The target was 4a-hydroxytetrahydrobiopterin dehydratase from Candidatus Amesbacteria.

Target sequence: MVDDWKPEKGKLVRELILEDFDAAVKLVNRIAVIAGELDHHPDIRIYDYKKLRIELYSHKEKRVTEKDWELAQRIEELLQFNGGQVKA

Starting nanobody, numbered sequentially rather than by an antibody scheme: QVQLQESGGGLVQPGGSLRLSCAASGRTFNIRLSSWFRQAPGKEREFVAVAKKRDGRTFYADSVQGRFTVSRDDAKNTVYLQMNSLKPEDTAVYYCAIFIQYGGGRITSYWGQGTQVTVSA

In silico complex, binder last:
Amino acid sequence: MVDDWKPEKGKLVRELILEDFDAAVKLVNRIAVIAGELDHHPDIRIYDYKKLRIELYSHKEKRVTEKDWELAQRIEELLQFNGGQVKA
Amino acid sequence: QVQLQESGGGLVQPGGSLRLSCAASGRTFNIRLSSWFRQAPGKEREFVAVAKKRDGRTFYADSVQGRFTVSRDDAKNTVYLQMNSLKPEDTAVYYCAIFIQYGGGRITSYWGQGTQVTVSA
Repeated sequence: MVDDWKPEKGKLVRELILEDFDAAVKLVNRIAVIAGELDHHPDIRIYDYKKLRIELYSHKEKRVTEKDWELAQRIEELLQFNGGQVKA
Repeated sequence: QVQLQESGGGLVQPGGSLRLSCAASGRTFNIRLSSWFRQAPGKEREFVAVAKKRDGRTFYADSVQGRFTVSRDDAKNTVYLQMNSLKPEDTAVYYCAIFIQYGGGRITSYWGQGTQVTVSA
């Protein structure tokens, strides 16, 4: 849900637990398409085999902007359509 | 459709306080996030604060943490921003924004017209 995105230490953060590593990689690739369309790119970390941490902020502004929230909105819509498991 | 109207901006001295209001009207029952952004001249619009409908939790940009408080009055469909200990760098046009998420997963944002806050000695 869009309200699962949390402002944290100058960044906008989403944590996910997916089914496996392959699912995490596939999701990252779909996020990359959205990031390219918006010309705004997240920091992404796959860790503990199936966990995904997404961090958004403007490197130029060194803070969270409306562009970060736009990217979060687009990623969240992707998550809802793919039925991926979402950290509460 | 949702309409947003900000109010409460103005001129204030450093160290002073202001309270901004954002009244929402229209189809407001699907609101998930009520938030404030601001834009200083020559800069991108930056995140300031957000209140979550589901659990009432609030989050702030680092630059305003401890000085600003976002709150909601659901009966009036109004979100507030209490700004204390104001600094010249808080000078900006302040915008409220809401995020609505429908049952099909679609997310729509609505933005107000903005209210000017000027902090000057």

All structures and binding changes described here were predicted by computation, not observed in experiments.

## Step 1: Gly105 in CDR3

Changing the binder's glycine 105 to glutamine weakened predicted binding, so the starting design remained the baseline. Glycine had only grazed the target's Glu77 and Gln80. Glutamine brushed Gln80 alone, and nearby binder Ile107 lost its packing against Glu77. The added side chain may have unsettled the loop without offering a useful contact.

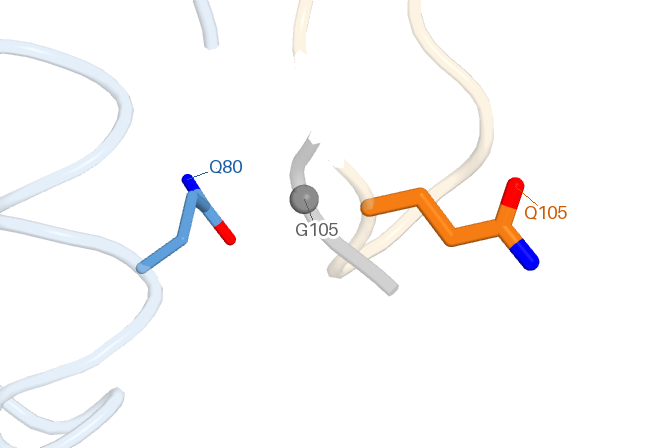
Glycine 105 to glutamine beside target Gln80, with the old residue in gray, the new side chain in orange and the target residue in blue. The close-ups each come from a single predicted structure, whose polar contacts are dashed; the description keeps to bonds found in a majority of the models.

## Step 2: Phe99 in CDR3

Phenylalanine 99 to leucine was predicted to be very harmful and was dropped. The ring had rested against the target's Trp69, whereas the leucine variant could not be placed reliably on the target. Leucine is also hydrophobic, so the site probably depended on phenylalanine's reach or flat aromatic face.

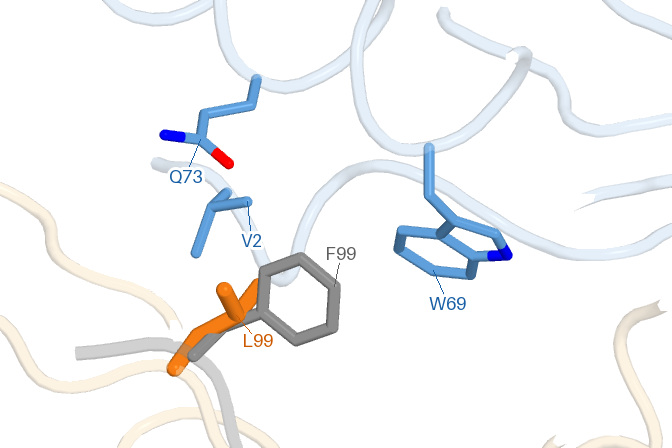
Phenylalanine 99 to leucine, overlaid on the baseline's pose, with target Val2, Trp69 and Gln73.

## Step 3: Leu33 in CDR1

Predicted binding was much weaker after changing leucine 33 to histidine, and leucine stayed. It had nestled against the target's Val2, Asp3 and Trp69, bridging the N-terminal segment and a helix. Histidine gave no dependable complex, perhaps because a rigid, polar ring fitted poorly beside valine and tryptophan.

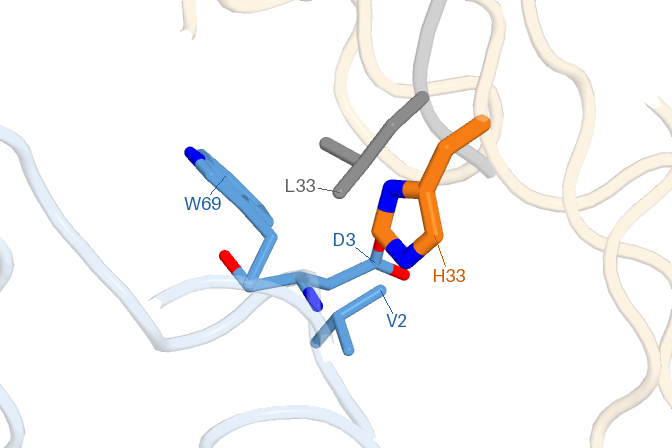
Leucine 33 to histidine among target Val2, Asp3 and Trp69.

## Step 4: Ile107 in CDR3

The substitution of isoleucine 107 to tyrosine greatly weakened predicted binding and was discarded. Isoleucine had touched the target's Val2, Gln73, Glu76 and Glu77, while its backbone hydrogen-bonded to Gln73 and Glu77. With tyrosine, the binder's placement became uncertain. The larger ring may have kept the loop from lying close to the target helix.

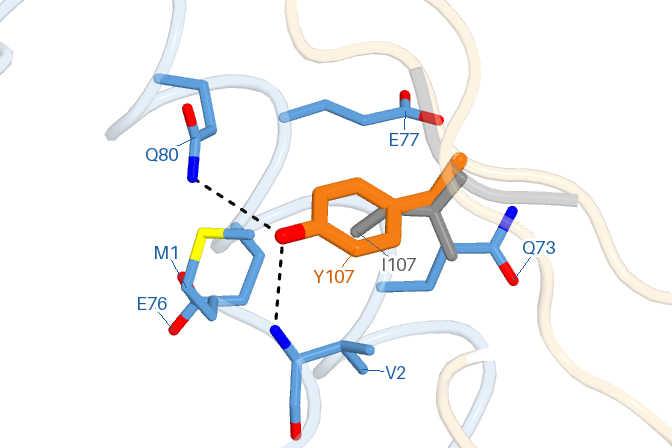
Isoleucine 107 to tyrosine with target Met1, Val2, Gln73, Glu76, Glu77 and Gln80.

## Step 5: Arg54 in CDR2

Changing arginine 54 to phenylalanine was predicted to do considerable harm, leaving the baseline as it was. Arginine had formed salt bridges with the target's Asp3 and Asp4, and the variant had no well-defined binding arrangement. A bulky, wholly nonpolar ring was probably a poor neighbor for carboxylates, which favor water or polar partners.

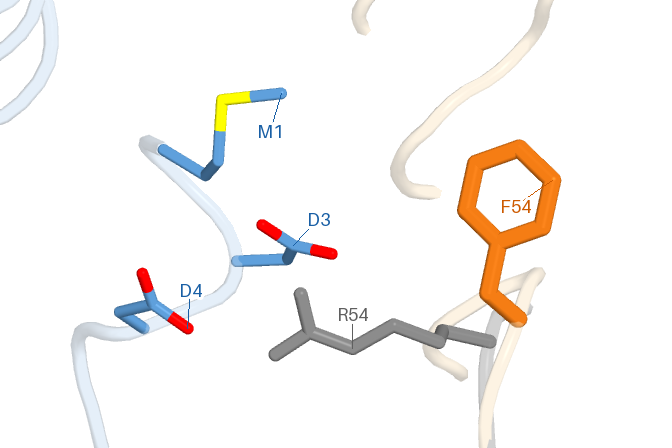
Phenylalanine in place of arginine 54, near target Met1, Asp3 and Asp4.

## Step 6: Ile31 in CDR1

Isoleucine 31 to threonine strengthened predicted binding, and this design became the baseline. Neither residue made a persistent contact with the target, so the contacts did not explain the gain. An indirect effect on the loop carrying binder Arg32 and Leu33 was one possibility.

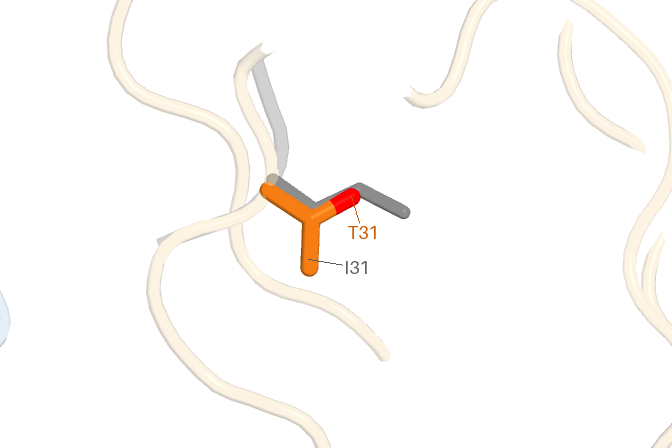
Isoleucine 31 to threonine, with no target residue near enough to be drawn.

## Step 7: Gln101 in CDR3

With glutamine 101 changed to threonine, predicted binding was far weaker than the new baseline's, so glutamine was retained. It had lain against the target's Met1 and hydrogen-bonded to the backbone of Val2. Threonine held no lasting contact. Although it can form hydrogen bonds, it was probably too short to reach the target's N-terminus.

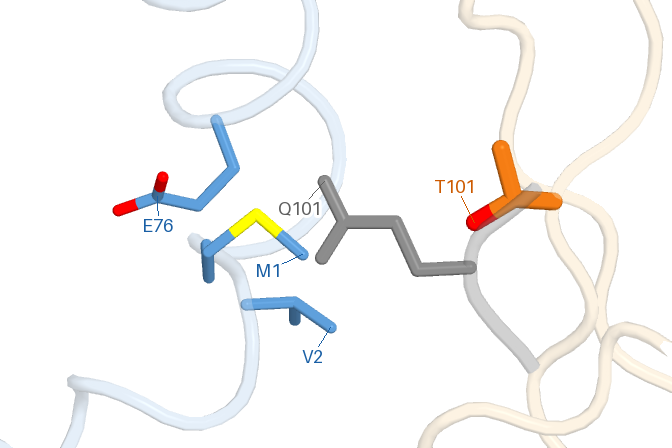
Glutamine 101 to threonine alongside target Met1, Val2 and Glu76.

## Step 8: Gly105 in CDR3

Glycine 105 to leucine was predicted to be harmful and was not adopted. Where glycine had skimmed the target's Glu77 and Gln80, leucine skimmed Glu77 and Phe81. A new hydrogen bond from the backbone of binder Glu44 to target Glu61 did not compensate. Both a polar and a hydrophobic replacement had now fared worse, suggesting that glycine's small size or backbone freedom mattered.

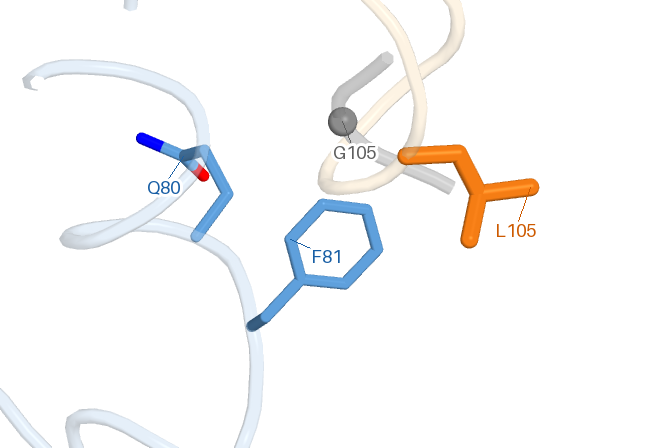
Glycine 105 to leucine next to target Gln80 and Phe81.

## Step 9: Phe59 in CDR2

Changing phenylalanine 59 to leucine sharply weakened predicted binding, and the baseline stood. The ring had covered the target's Lys6 and Pro7, and without it no trustworthy complex emerged. Aromatic faces pack well against proline rings and the hydrocarbon part of lysine, a fit that branched leucine probably could not reproduce.

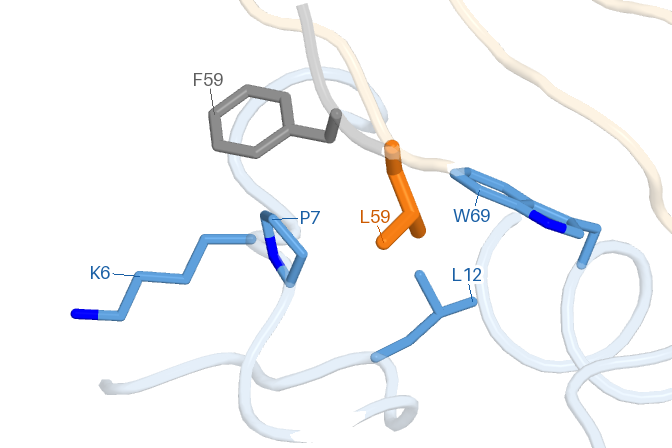
Phenylalanine 59 to leucine with target Lys6, Pro7, Leu12 and Trp69.

## Step 10: Lys52 in CDR2

Lysine 52 to arginine was predicted to be helpful and joined Thr31 in the baseline. Like lysine, arginine packed against the target's Asp3 and hydrogen-bonded to its backbone. Binder Arg54 gained packing against Asp3 too, while binder Asp62 lost its packing against target Lys9. The broader guanidinium group may have settled CDR2 more snugly around Asp3 while preserving the positive charge.

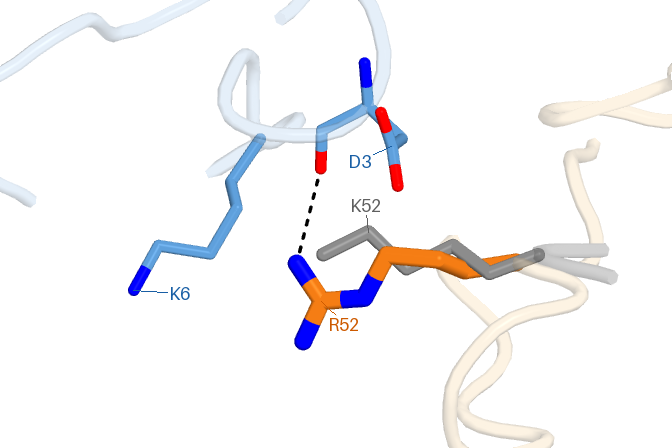
Lysine 52 to arginine beside target Asp3 and Lys6.

## Step 11: Ser109 in CDR3

Predicted binding grew stronger with serine 109 to isoleucine, which was carried forward with Thr31 and Arg52. Serine had scarcely reached the target's Gln73, but isoleucine packed against it, probably filling space along the helix.

Elsewhere, binder Glu44 and Trp111 gained packing against target Thr65 and Glu66, respectively. The backbone of binder Ile107 recovered a hydrogen bond to Gln73 seen in the starting design, while binder Phe99 lost packing against that glutamine. These shifts may also have contributed.

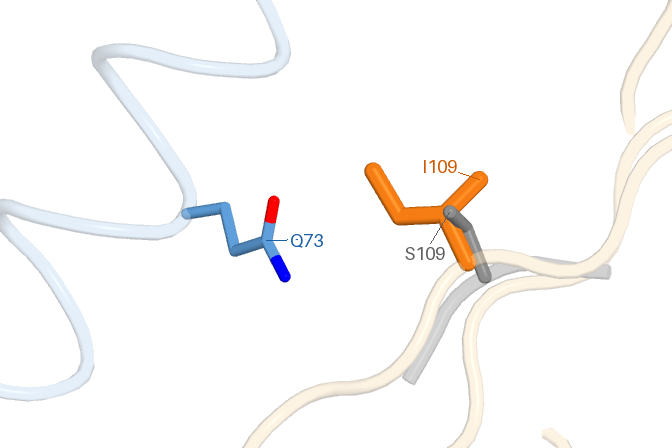
Serine 109 to isoleucine next to target Gln73.

## Step 12: Arg54 in CDR2

Arginine 54 to histidine was predicted to be harmless but offered no clear gain, so the baseline kept arginine. Packing against the target's Asp3 and salt bridges to Asp3 and Asp4 gave way to a glancing contact with Asp3. The salt bridges therefore appeared dispensable in this baseline. Histidine, smaller and more polar than phenylalanine, may have suited the acidic surroundings well enough.

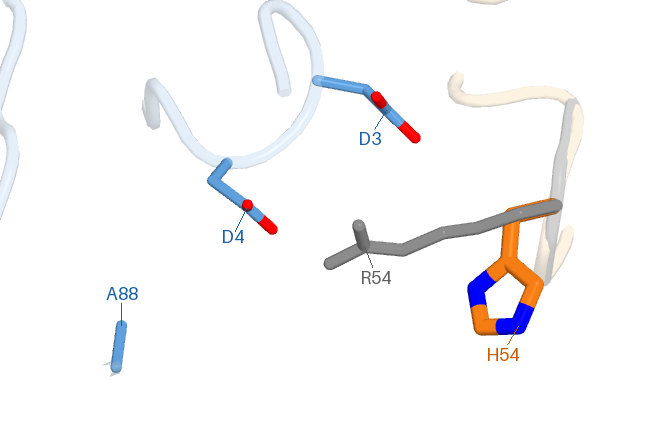
Arginine 54 to histidine with target Asp3, Asp4 and Ala88.

## Step 13: Arg54 in CDR2

Changing arginine 54 to proline left predicted binding much weaker, and the substitution was rejected. Proline still packed against the target's Asp3 but formed neither salt bridge, although binder Arg52 gained one to Asp3. Histidine had lost the same bridges without a predicted penalty, so proline's constrained backbone or lack of hydrogen-bond donors was the likelier cause.

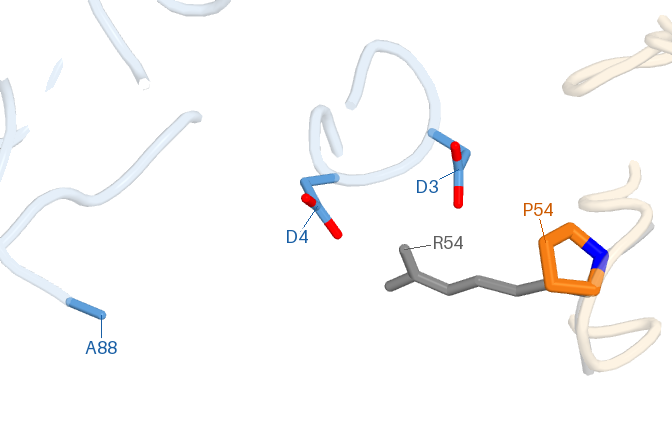
Proline in place of arginine 54, near target Asp3, Asp4 and Ala88.

## Step 14: Arg52 in CDR2

Arginine 52 to proline was predicted to be severely harmful and was set aside. Arginine had leaned on the target's Asp3 and hydrogen-bonded to its backbone, whereas the variant could not be positioned with confidence. Proline cannot donate that bond and may also have distorted CDR2.

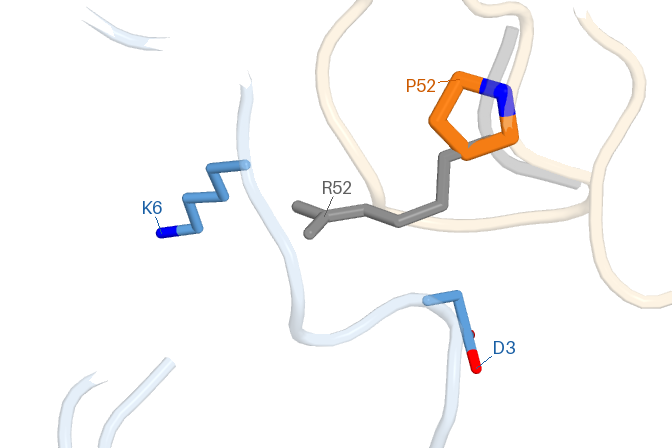
Arginine 52 to proline, overlaid on the baseline's pose, with target Asp3 and Lys6.

## Step 15: Arg32 in CDR1

Predicted binding was essentially unchanged by arginine 32 to lysine, and arginine stayed. It had packed along the target's Met1, Val2 and Asp3 and formed a salt bridge with Asp3. Lysine kept only the packing against Val2 and Asp3, suggesting that the Met1 contact and the bridge added little.

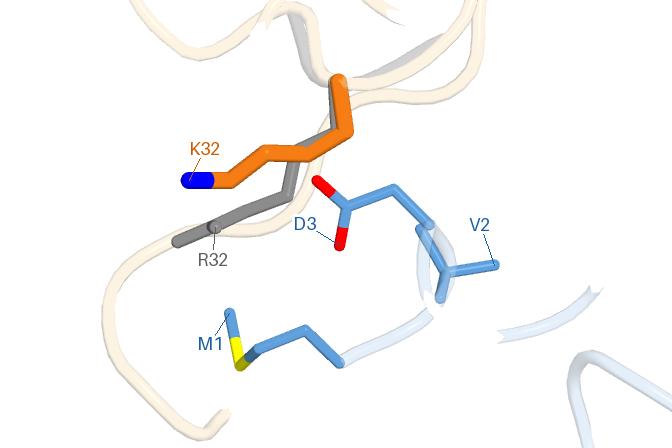
Arginine 32 to lysine alongside target Met1, Val2 and Asp3.

## Step 16: Phe59 in CDR2

Phenylalanine 59 to valine made predicted binding far weaker and was not kept. Valine still met the target's Pro7 but lost Lys6, and binder Asp62 lost its hydrogen bond to the backbone of target Gly10. Together with the leucine result, this suggested that a broad ring spanning Lys6 and Pro7 mattered more than hydrophobicity alone.

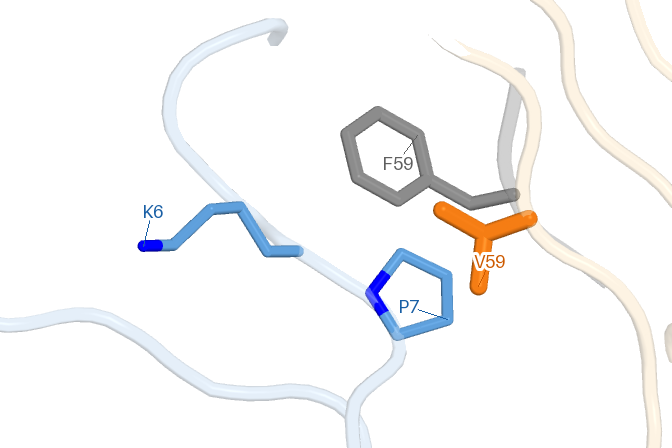
Phenylalanine 59 to valine beside target Lys6 and Pro7.

## Step 17: Arg32 in CDR1

Changing arginine 32 to histidine was predicted to be about neutral, so the baseline did not change. Histidine preserved packing against the target's Met1, Val2 and Asp3 without the salt bridge, and binder Gln101 gained packing against Val2. As with lysine, covering this stretch seemed more important than pairing charges.

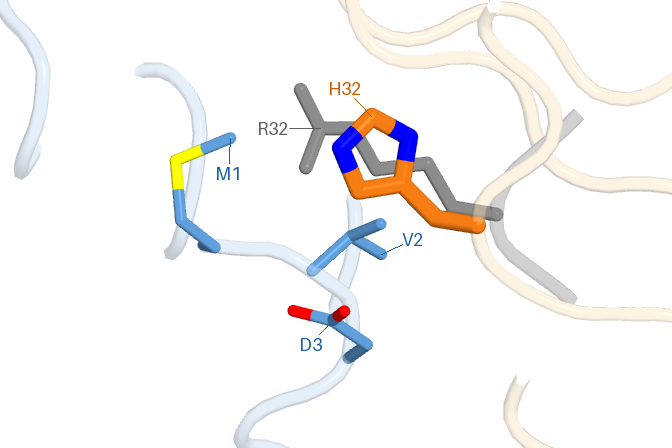
Histidine in place of arginine 32, with target Met1, Val2 and Asp3.

## Step 18: Ile107 in CDR3

Isoleucine 107 to proline weakened predicted binding, and isoleucine remained. Proline kept the packing against the target's Val2, Gln73 and Glu76 and the backbone hydrogen bond to Gln73. It lost both packing and hydrogen bonding with target Glu77, the latter plausibly because proline has no backbone NH. New packing of binder Gln101 against Val2 and binder Arg106 against Glu77 did not make up the difference.

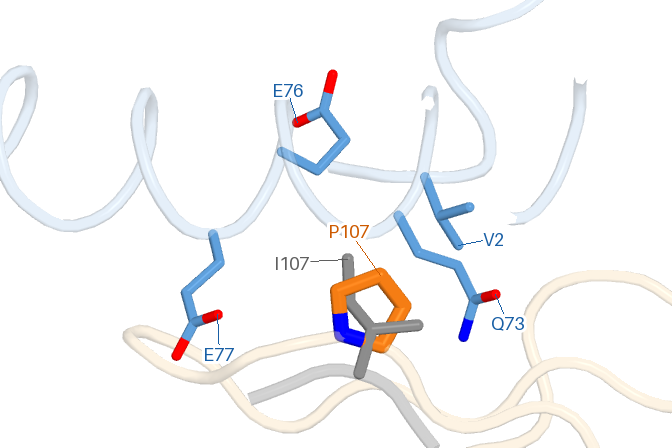
Isoleucine 107 to proline among target Val2, Gln73, Glu76 and Glu77.

## The resulting design

The best design combined isoleucine 31 to threonine, lysine 52 to arginine and serine 109 to isoleucine. Its predicted binding was much stronger than the starting nanobody's, and its interface was modelled with confidence.

Final sequence: QVQLQESGGGLVQPGGSLRLSCAASGRTFNTRLSSWFRQAPGKEREFVAVARKRDGRTFYADSVQGRFTVSRDDAKNTVYLQMNSLKPEDTAVYYCAIFIQYGGGRITIYWGQGTQVTVSA

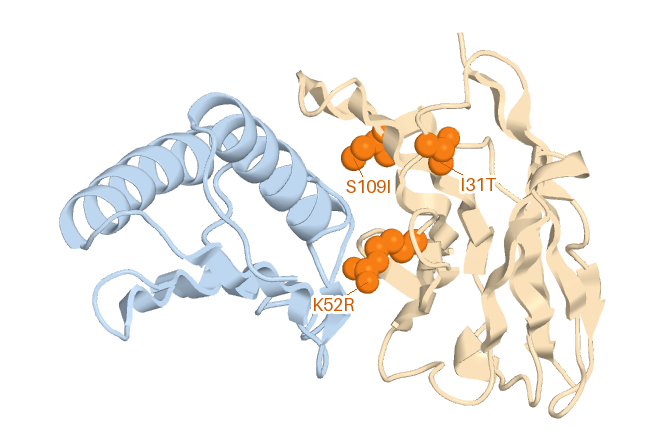
The whole final complex, with the target in pale blue, the binder in pale orange and the side chains that differ from the start as orange spheres.

## What the target wanted from a binder

The predictions favored closely fitted hydrophobic side chains: aromatic rings at binder position 59, against target Lys6 and Pro7, and at 99, against target Val2 and Trp69, with leucine at 33 alongside. Along the target helix bearing Gln73 and Glu77, they favored isoleucine at 107, with its backbone free to hydrogen-bond, and isoleucine at 109.

At the target's N-terminus, they favored long hydrogen-bond donors that reached the backbone, namely binder Gln101 and Arg52. Binder positions 32 and 54 were more forgiving, each accepting histidine without a salt bridge. Thr31 and Gly105 were preferred in the binder despite little or no contact. Its framework residues Phe37 and Glu44 to Phe47 also met the target, mainly between Glu61 and Trp69, but were never varied.

The changes to avoid, by these predictions, were smaller aliphatic residues at 59 or 99, histidine at 33, a short side chain at 101, bulky replacements at 105, tyrosine at 107, phenylalanine at 54, and proline at 52, 54 or 107.